# Shaping an antibody interface on Moritella acylphosphatase

An arginine projects from a strand of Moritella acylphosphatase, beside a loop bearing a methionine and a valine. This pairing of positive charge and nonpolar surface marked the site addressed here by an antibody Fv. All structures and effects below were computed by a predictive model, not measured, and real binding may differ.

Target sequence: MSQQGNQIIVHGRVQMVGFRYATAQQALQLGLTGHAINLKNGDVEVQIFGDKTELDKLIIWLREGPDTAQVDALEISALDYKMLSSFTQG

Starting Fv: VH: EVQLVQSGAEVKKPGESLKISCKGSGYNFANSWIGWVRQMPGKGLEWMGIINLRNDKTRYSPSFQGQVTISADKSISTAYLQWSSLKASDTAMYYCAREGPGRGSPGAFDYWGQGTLVTVSS VL: QSVLTQPPSVSGAPGQRVTISCTGSSSNIGDDTGVHWYQQLPGTAPKLLIYGNNNRPSGVPDRFSGSKSGTSASLAITGLQSEDEADYYCQSIDISLSAYVFGGGTKLTVL

Binder residues carry H: (heavy chain) or L: (light chain), and target residues have no prefix. Numbering is sequential along each chain and follows no antibody scheme.

In the starting model, that arginine, Arg13, formed a salt bridge with H:Glu99, while H:Pro106 lay against Arg13 and Val17. CDR-H2 reached Gln70 and Asp72, and the light chain covered the stretch from Val17 to Tyr21. Each design was made from the best design so far and compared with it.

## 1. H:Gly102Trp, H:Pro106Val and L:Ile95Asn

Together, H:Gly102Trp, H:Pro106Val and L:Ile95Asn were expected to reduce affinity sharply. H:Gly102 had made no steady contact, but the other substitutions altered the packing of CDR-H3 on Arg13 and Val17 and of CDR-L3 on Gly18 and Tyr21. The variant could not be placed reliably on the target, so no single substitution could be blamed.

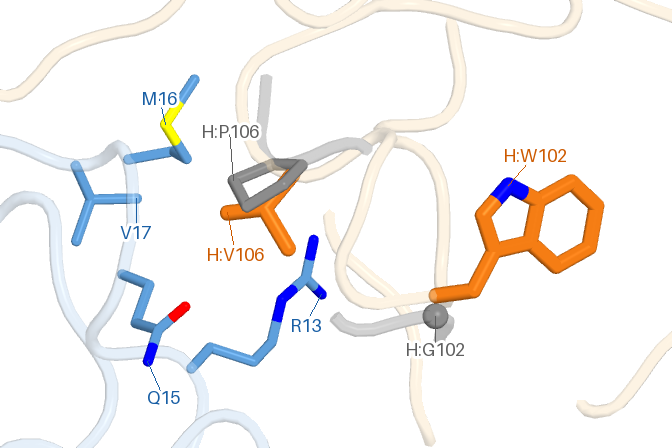
H:Pro106Val and H:Gly102Trp, with old side chains gray, new ones orange, and target residues Arg13, Gln15, Met16 and Val17 blue. Only one of the repeated predictions is pictured each time, with dashes for its possible hydrogen bonds; the text counts only contacts that most of the models share.

## 2. H:Gly102Glu

H:Gly102Glu left predicted affinity essentially unchanged and was not kept. Like the glycine, the glutamate found no lasting partner, despite the nearby charge of Arg13. L:Thr33 gained packing on Val17, while H:Arg103 lost its hydrogen bond to the Gly12 backbone and its salt bridge with Asp43.

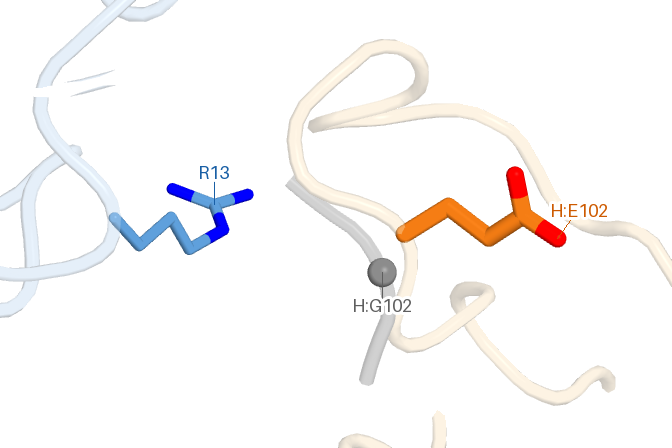
H:Gly102Glu with Arg13 of the target.

## 3. H:Gly107Asn

H:Gly107Asn was predicted to stabilize the complex and was carried forward. Where glycine had made no steady contact, this CDR-H3 asparagine hydrogen-bonded to the Thr68 backbone, a natural partner for a small amide.

L:Asp31 also gained a backbone hydrogen bond to Arg20, and L:Asp32 gained contacts with Gly18 and Phe19, although hydrogen bonds from H:Arg59 to Asp67 and from L:Asp32 to Asn38 disappeared. The benefit may therefore have come partly from a resettling of the interface.

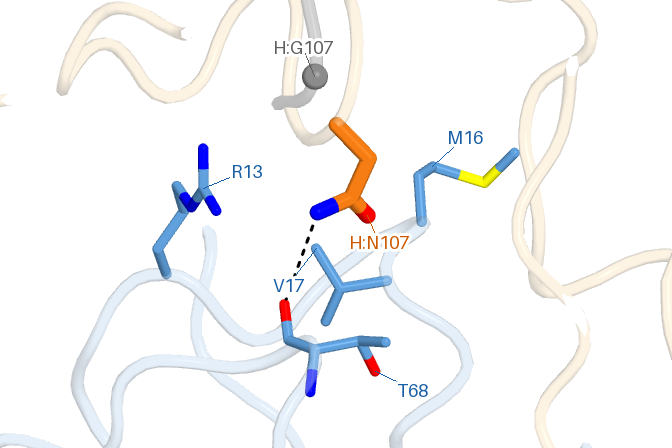
H:Gly107Asn with target residues Arg13, Met16, Val17 and Thr68.

## 4. H:Asn55Leu, H:Gly100Ala and L:Gly34Phe

The design combining H:Asn55Leu, H:Gly100Ala and L:Gly34Phe was predicted to bind more tightly and became the best design so far. In CDR-H2, leucine rested against Gln70, where asparagine had held no steady contact. H:Gly100 had only grazed Arg13, whereas the alanine bonded to it through its backbone. In CDR-L1, phenylalanine turned a glancing approach to Met16 into packing, as suits an aromatic ring beside methionine.

Packing of H:Arg54 on Gln70 and of H:Pro106 on Arg13 was lost. The gain could be credited only to the three substitutions jointly.

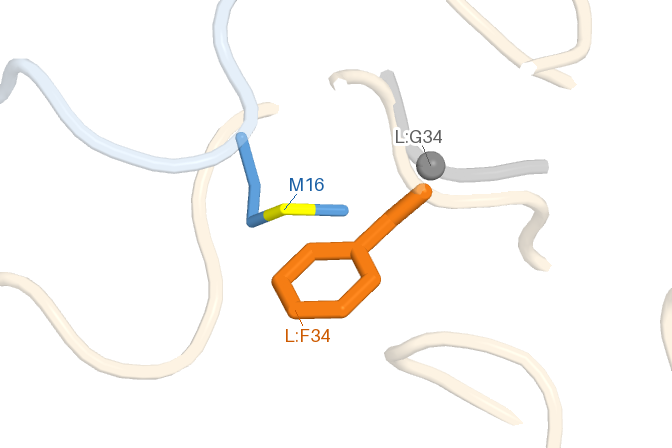
L:Gly34Phe with Met16 of the target.

## 5. H:Ser105His, H:Pro106Asp and L:Asp31Ala

A much weaker binder was expected from H:Ser105His, H:Pro106Asp and L:Asp31Ala. The histidine lost serine's faint contact with Arg13, and H:Asp106 lay against Arg13 where proline had covered Met16 and Val17. L:Ala31 packed on Tyr21 but lacked the earlier backbone hydrogen bond to Arg20, and H:Arg103 released Gly12 and Asp43. Placing a charge beside the nonpolar loop was a plausible cost, though this design did not isolate it.

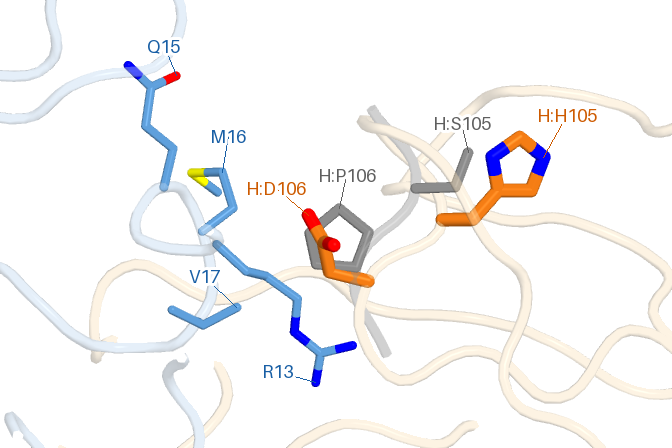
H:Pro106Asp and H:Ser105His with target residues Arg13, Gln15, Met16 and Val17.

## 6. H:Arg59Lys, H:Pro101Arg and L:Ser98Tyr

H:Arg59Lys, H:Pro101Arg and L:Ser98Tyr were predicted to destabilize the complex. The lysine kept arginine's packing on Asp67 and added a salt bridge, the tyrosine met Ala22 and Pro66 where serine had met Asp67, and H:Arg101 merely brushed Arg13, as proline had. Other contacts formed with Gln70 and Thr68, but H:Leu55 left Gln70 and H:Arg103 left Gly12 and Gly42. These mixed changes offered no clear explanation.

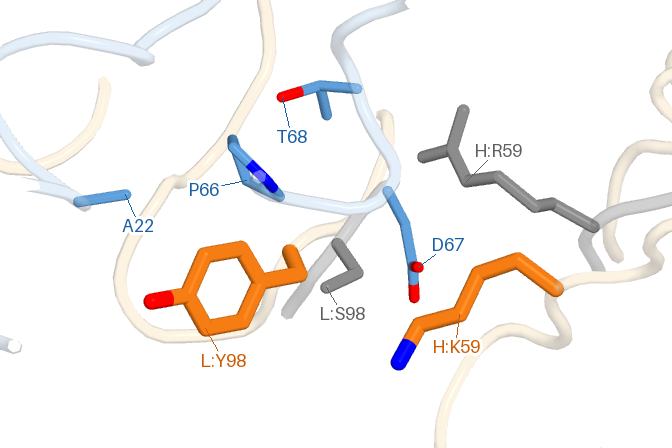
L:Ser98Tyr and H:Arg59Lys with target residues Ala22, Pro66, Asp67 and Thr68.

## 7. H:Gly102Val

H:Gly102Val was expected neither to help nor to hurt, and was set aside. The glycine by now made a backbone hydrogen bond to Arg13, whereas valine held no steady contact. Neither that bond nor the one from H:Arg103 to Gly12, also lost, appeared essential.

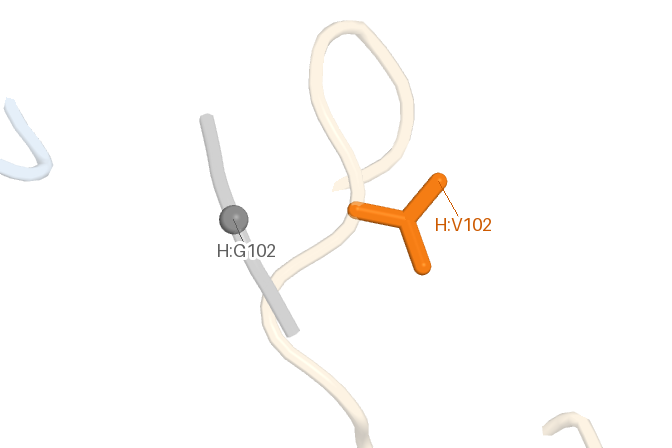
H:Gly102Val, with no target residue close enough to be drawn.

## 8. H:Leu55Thr

Predicted binding was about the same with H:Leu55Thr, so leucine stayed. The smaller threonine scarcely reached Gln70, but H:Arg54 gained a hydrogen bond to it. Either that bond compensated or the leucine's packing had contributed little.

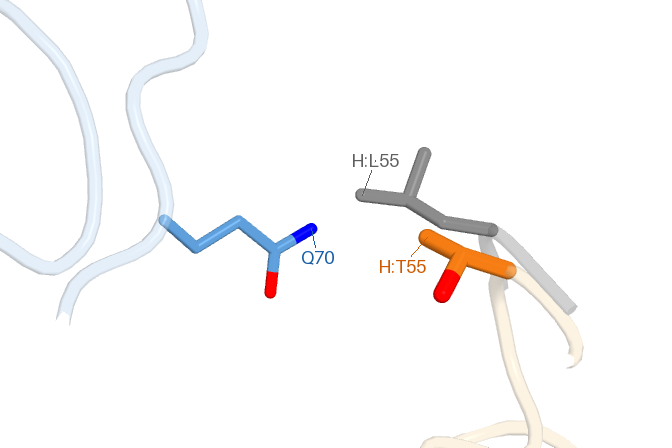
H:Leu55Thr with Gln70 of the target.

## 9. H:Glu99Tyr

With H:Glu99Tyr, the Fv was predicted to bind far more weakly. Tyrosine could lie against Arg13 but could not replace the glutamate's salt bridge. Elsewhere in CDR-H3, H:Arg103 lost Gly12 and Gly42, and H:Pro106 lost Val17, suggesting that the charge pair also helped to position the loop.

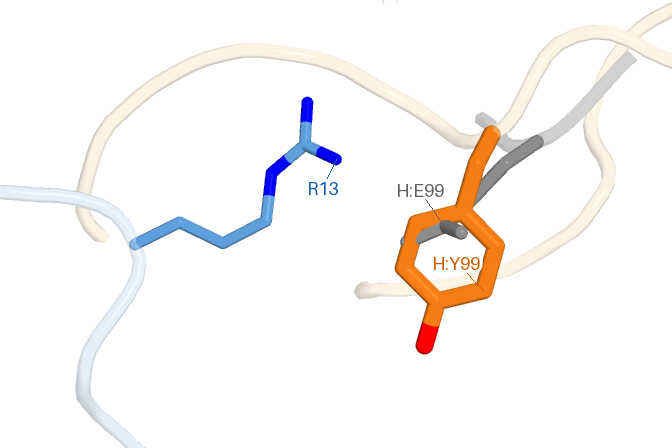
H:Glu99Tyr with Arg13 of the target.

## 10. L:Asp31Gly

L:Asp31Gly made no appreciable difference to expected affinity and was not adopted. The backbone hydrogen bond to Arg20 vanished, as did the bond from L:Asp32 to Tyr21, while L:Ile95 gained packing on Thr68. L:Asp31 thus seemed dispensable.

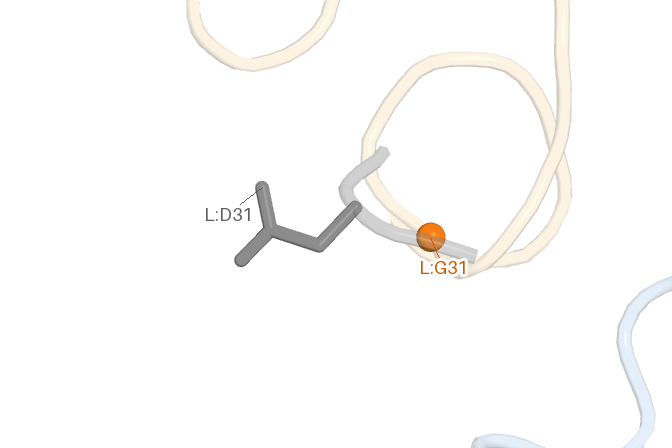
L:Asp31Gly, with the old binder laid onto the new pose and no target residue near enough to draw.

## 11. H:Pro106Asp

On its own, H:Pro106Asp was expected to hurt binding severely. Aspartate kept proline's contact with Val17 but not with Met16, and H:Arg103 lost Gly42 and Asp43. A carboxylate against nonpolar surface probably shed water without gaining a compensating salt bridge. This substitution could have accounted for much of the loss in design 5.

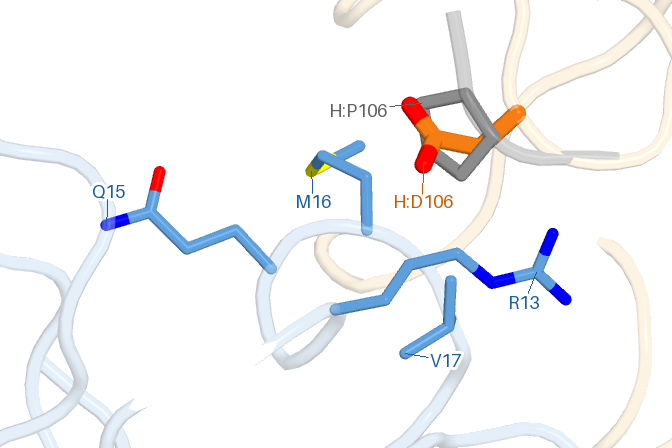
H:Pro106Asp with target residues Arg13, Gln15, Met16 and Val17.

## 12. H:Arg59Ser, H:Arg103Asp and L:Asp31Arg

Strong destabilization of the complex was predicted for H:Arg59Ser, H:Arg103Asp and L:Asp31Arg. Previously, H:Arg59 had touched Asp67, L:Asp31 had bonded to Arg20, and H:Arg103 had engaged Gly12, Asn41, Gly42 and Asp43. No dependable binding arrangement emerged for the variant. Repulsion between H:Asp103 and Asp43 was conceivable, but the three effects could not be separated.

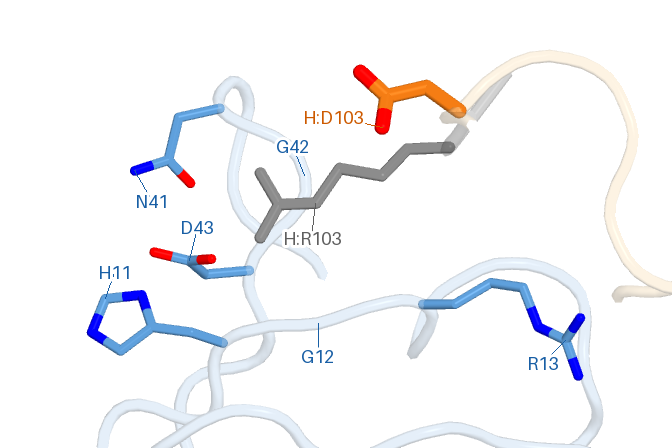
H:Arg103Asp with target residues His11, Gly12, Arg13, Asn41, Gly42 and Asp43.

## 13. H:Phe29Asp

H:Phe29Asp was predicted to bind about as well as the best design so far and was not retained. Neither residue at this CDR-H1 position held a steady target contact. CDR-H2 nevertheless lost the contacts of H:Asn52 and H:Leu55 with Gln70 and the salt bridge from H:Arg54 to Asp72, implying that this edge contributed modestly.

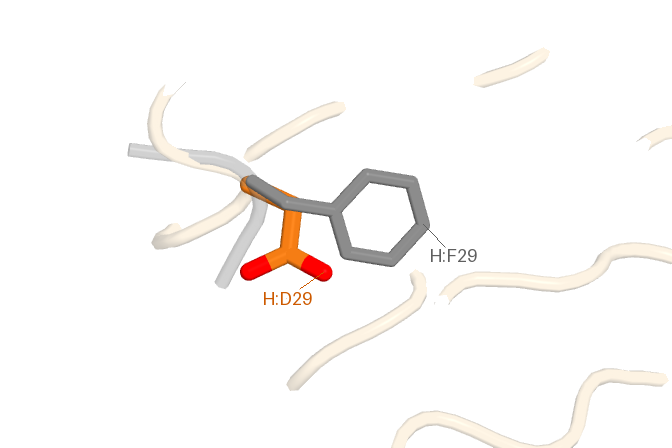
H:Phe29Asp, with no target residue within drawing distance.

## 14. L:Ser26Tyr

No clear change in affinity was expected from L:Ser26Tyr, and serine remained. Both residues only skimmed Tyr21 from CDR-L1, so the added ring apparently found nothing to pack against.

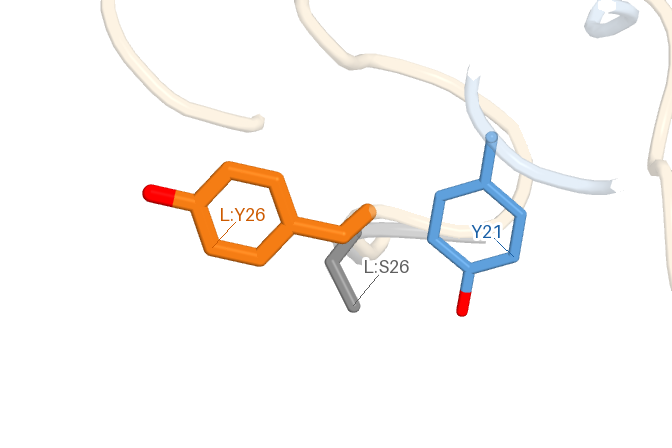
L:Ser26Tyr with Tyr21 of the target.

## 15. H:Pro106Val

H:Pro106Val was expected to enhance affinity and was kept. Valine packed against Arg13 and Val17, where proline had met Met16 and Val17. Its branched, nonpolar side chain plausibly suited both Val17 and the aliphatic stem of Arg13, unlike aspartate.

The gain came although H:Arg54 lost Asp72 and H:Arg103 lost Gly12 and Asp43. The same valine had appeared in design 1, whose poor result therefore probably reflected its companion substitutions or the earlier background.

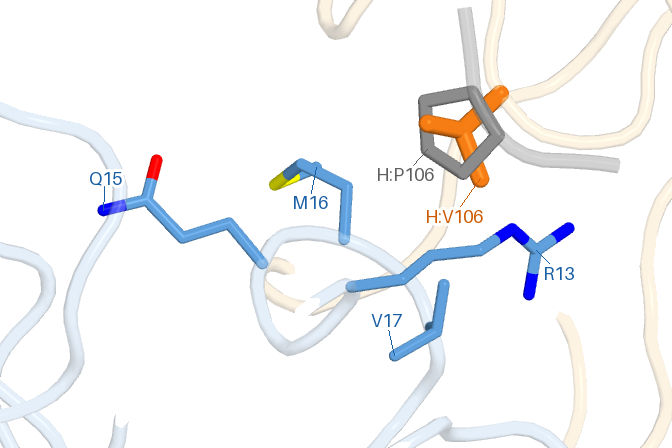
H:Pro106Val with target residues Arg13, Gln15, Met16 and Val17.

## What the predictions favored

Design 15 was the best overall, carrying H:Asn55Leu, H:Gly100Ala, H:Pro106Val, H:Gly107Asn and L:Gly34Phe. It was expected to be a much stronger binder than the starting Fv, although its interface was modelled with only moderate confidence.

Final Fv: VH: EVQLVQSGAEVKKPGESLKISCKGSGYNFANSWIGWVRQMPGKGLEWMGIINLRLDKTRYSPSFQGQVTISADKSISTAYLQWSSLKASDTAMYYCAREAPGRGSVNAFDYWGQGTLVTVSS VL: QSVLTQPPSVSGAPGQRVTISCTGSSSNIGDDTFVHWYQQLPGTAPKLLIYGNNNRPSGVPDRFSGSKSGTSASLAITGLQSEDEADYYCQSIDISLSAYVFGGGTKLTVL

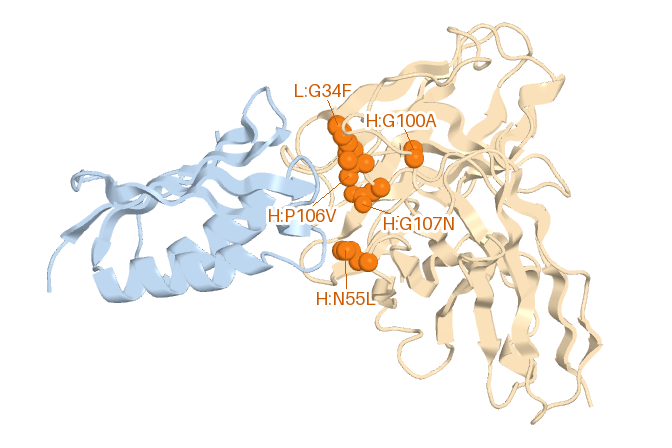
The whole final complex, with the target pale blue, the binder pale orange and side chains that differ from the start as orange spheres.

The predictions most clearly favored a CDR-H3 matching both features of the site: an acidic H:Glu99 paired with Arg13, and a compact, nonpolar H:Val106 against Arg13 and Val17. H:Asn107 was preferred to glycine, though its bond to Thr68 did not persist in the final model. H:Leu55, H:Ala100 and the aromatic L:Phe34 over Met16 were favored as a group, with threonine serving about as well as the leucine.

In the light chain, L:Asp32 bonded to the backbone from Val17 to Tyr21 and paired with Arg20, while L:Ile93 and L:Ile95 supplied nonpolar packing, but none was tested alone. The single substitutions tried at H:Phe29, H:Gly102, L:Ser26 and L:Asp31 offered little. The predictions argued against trading the charge of H:Glu99 for aromatic bulk, against an acidic side chain at H:106 and, less certainly, against reversing the charge of H:Arg103.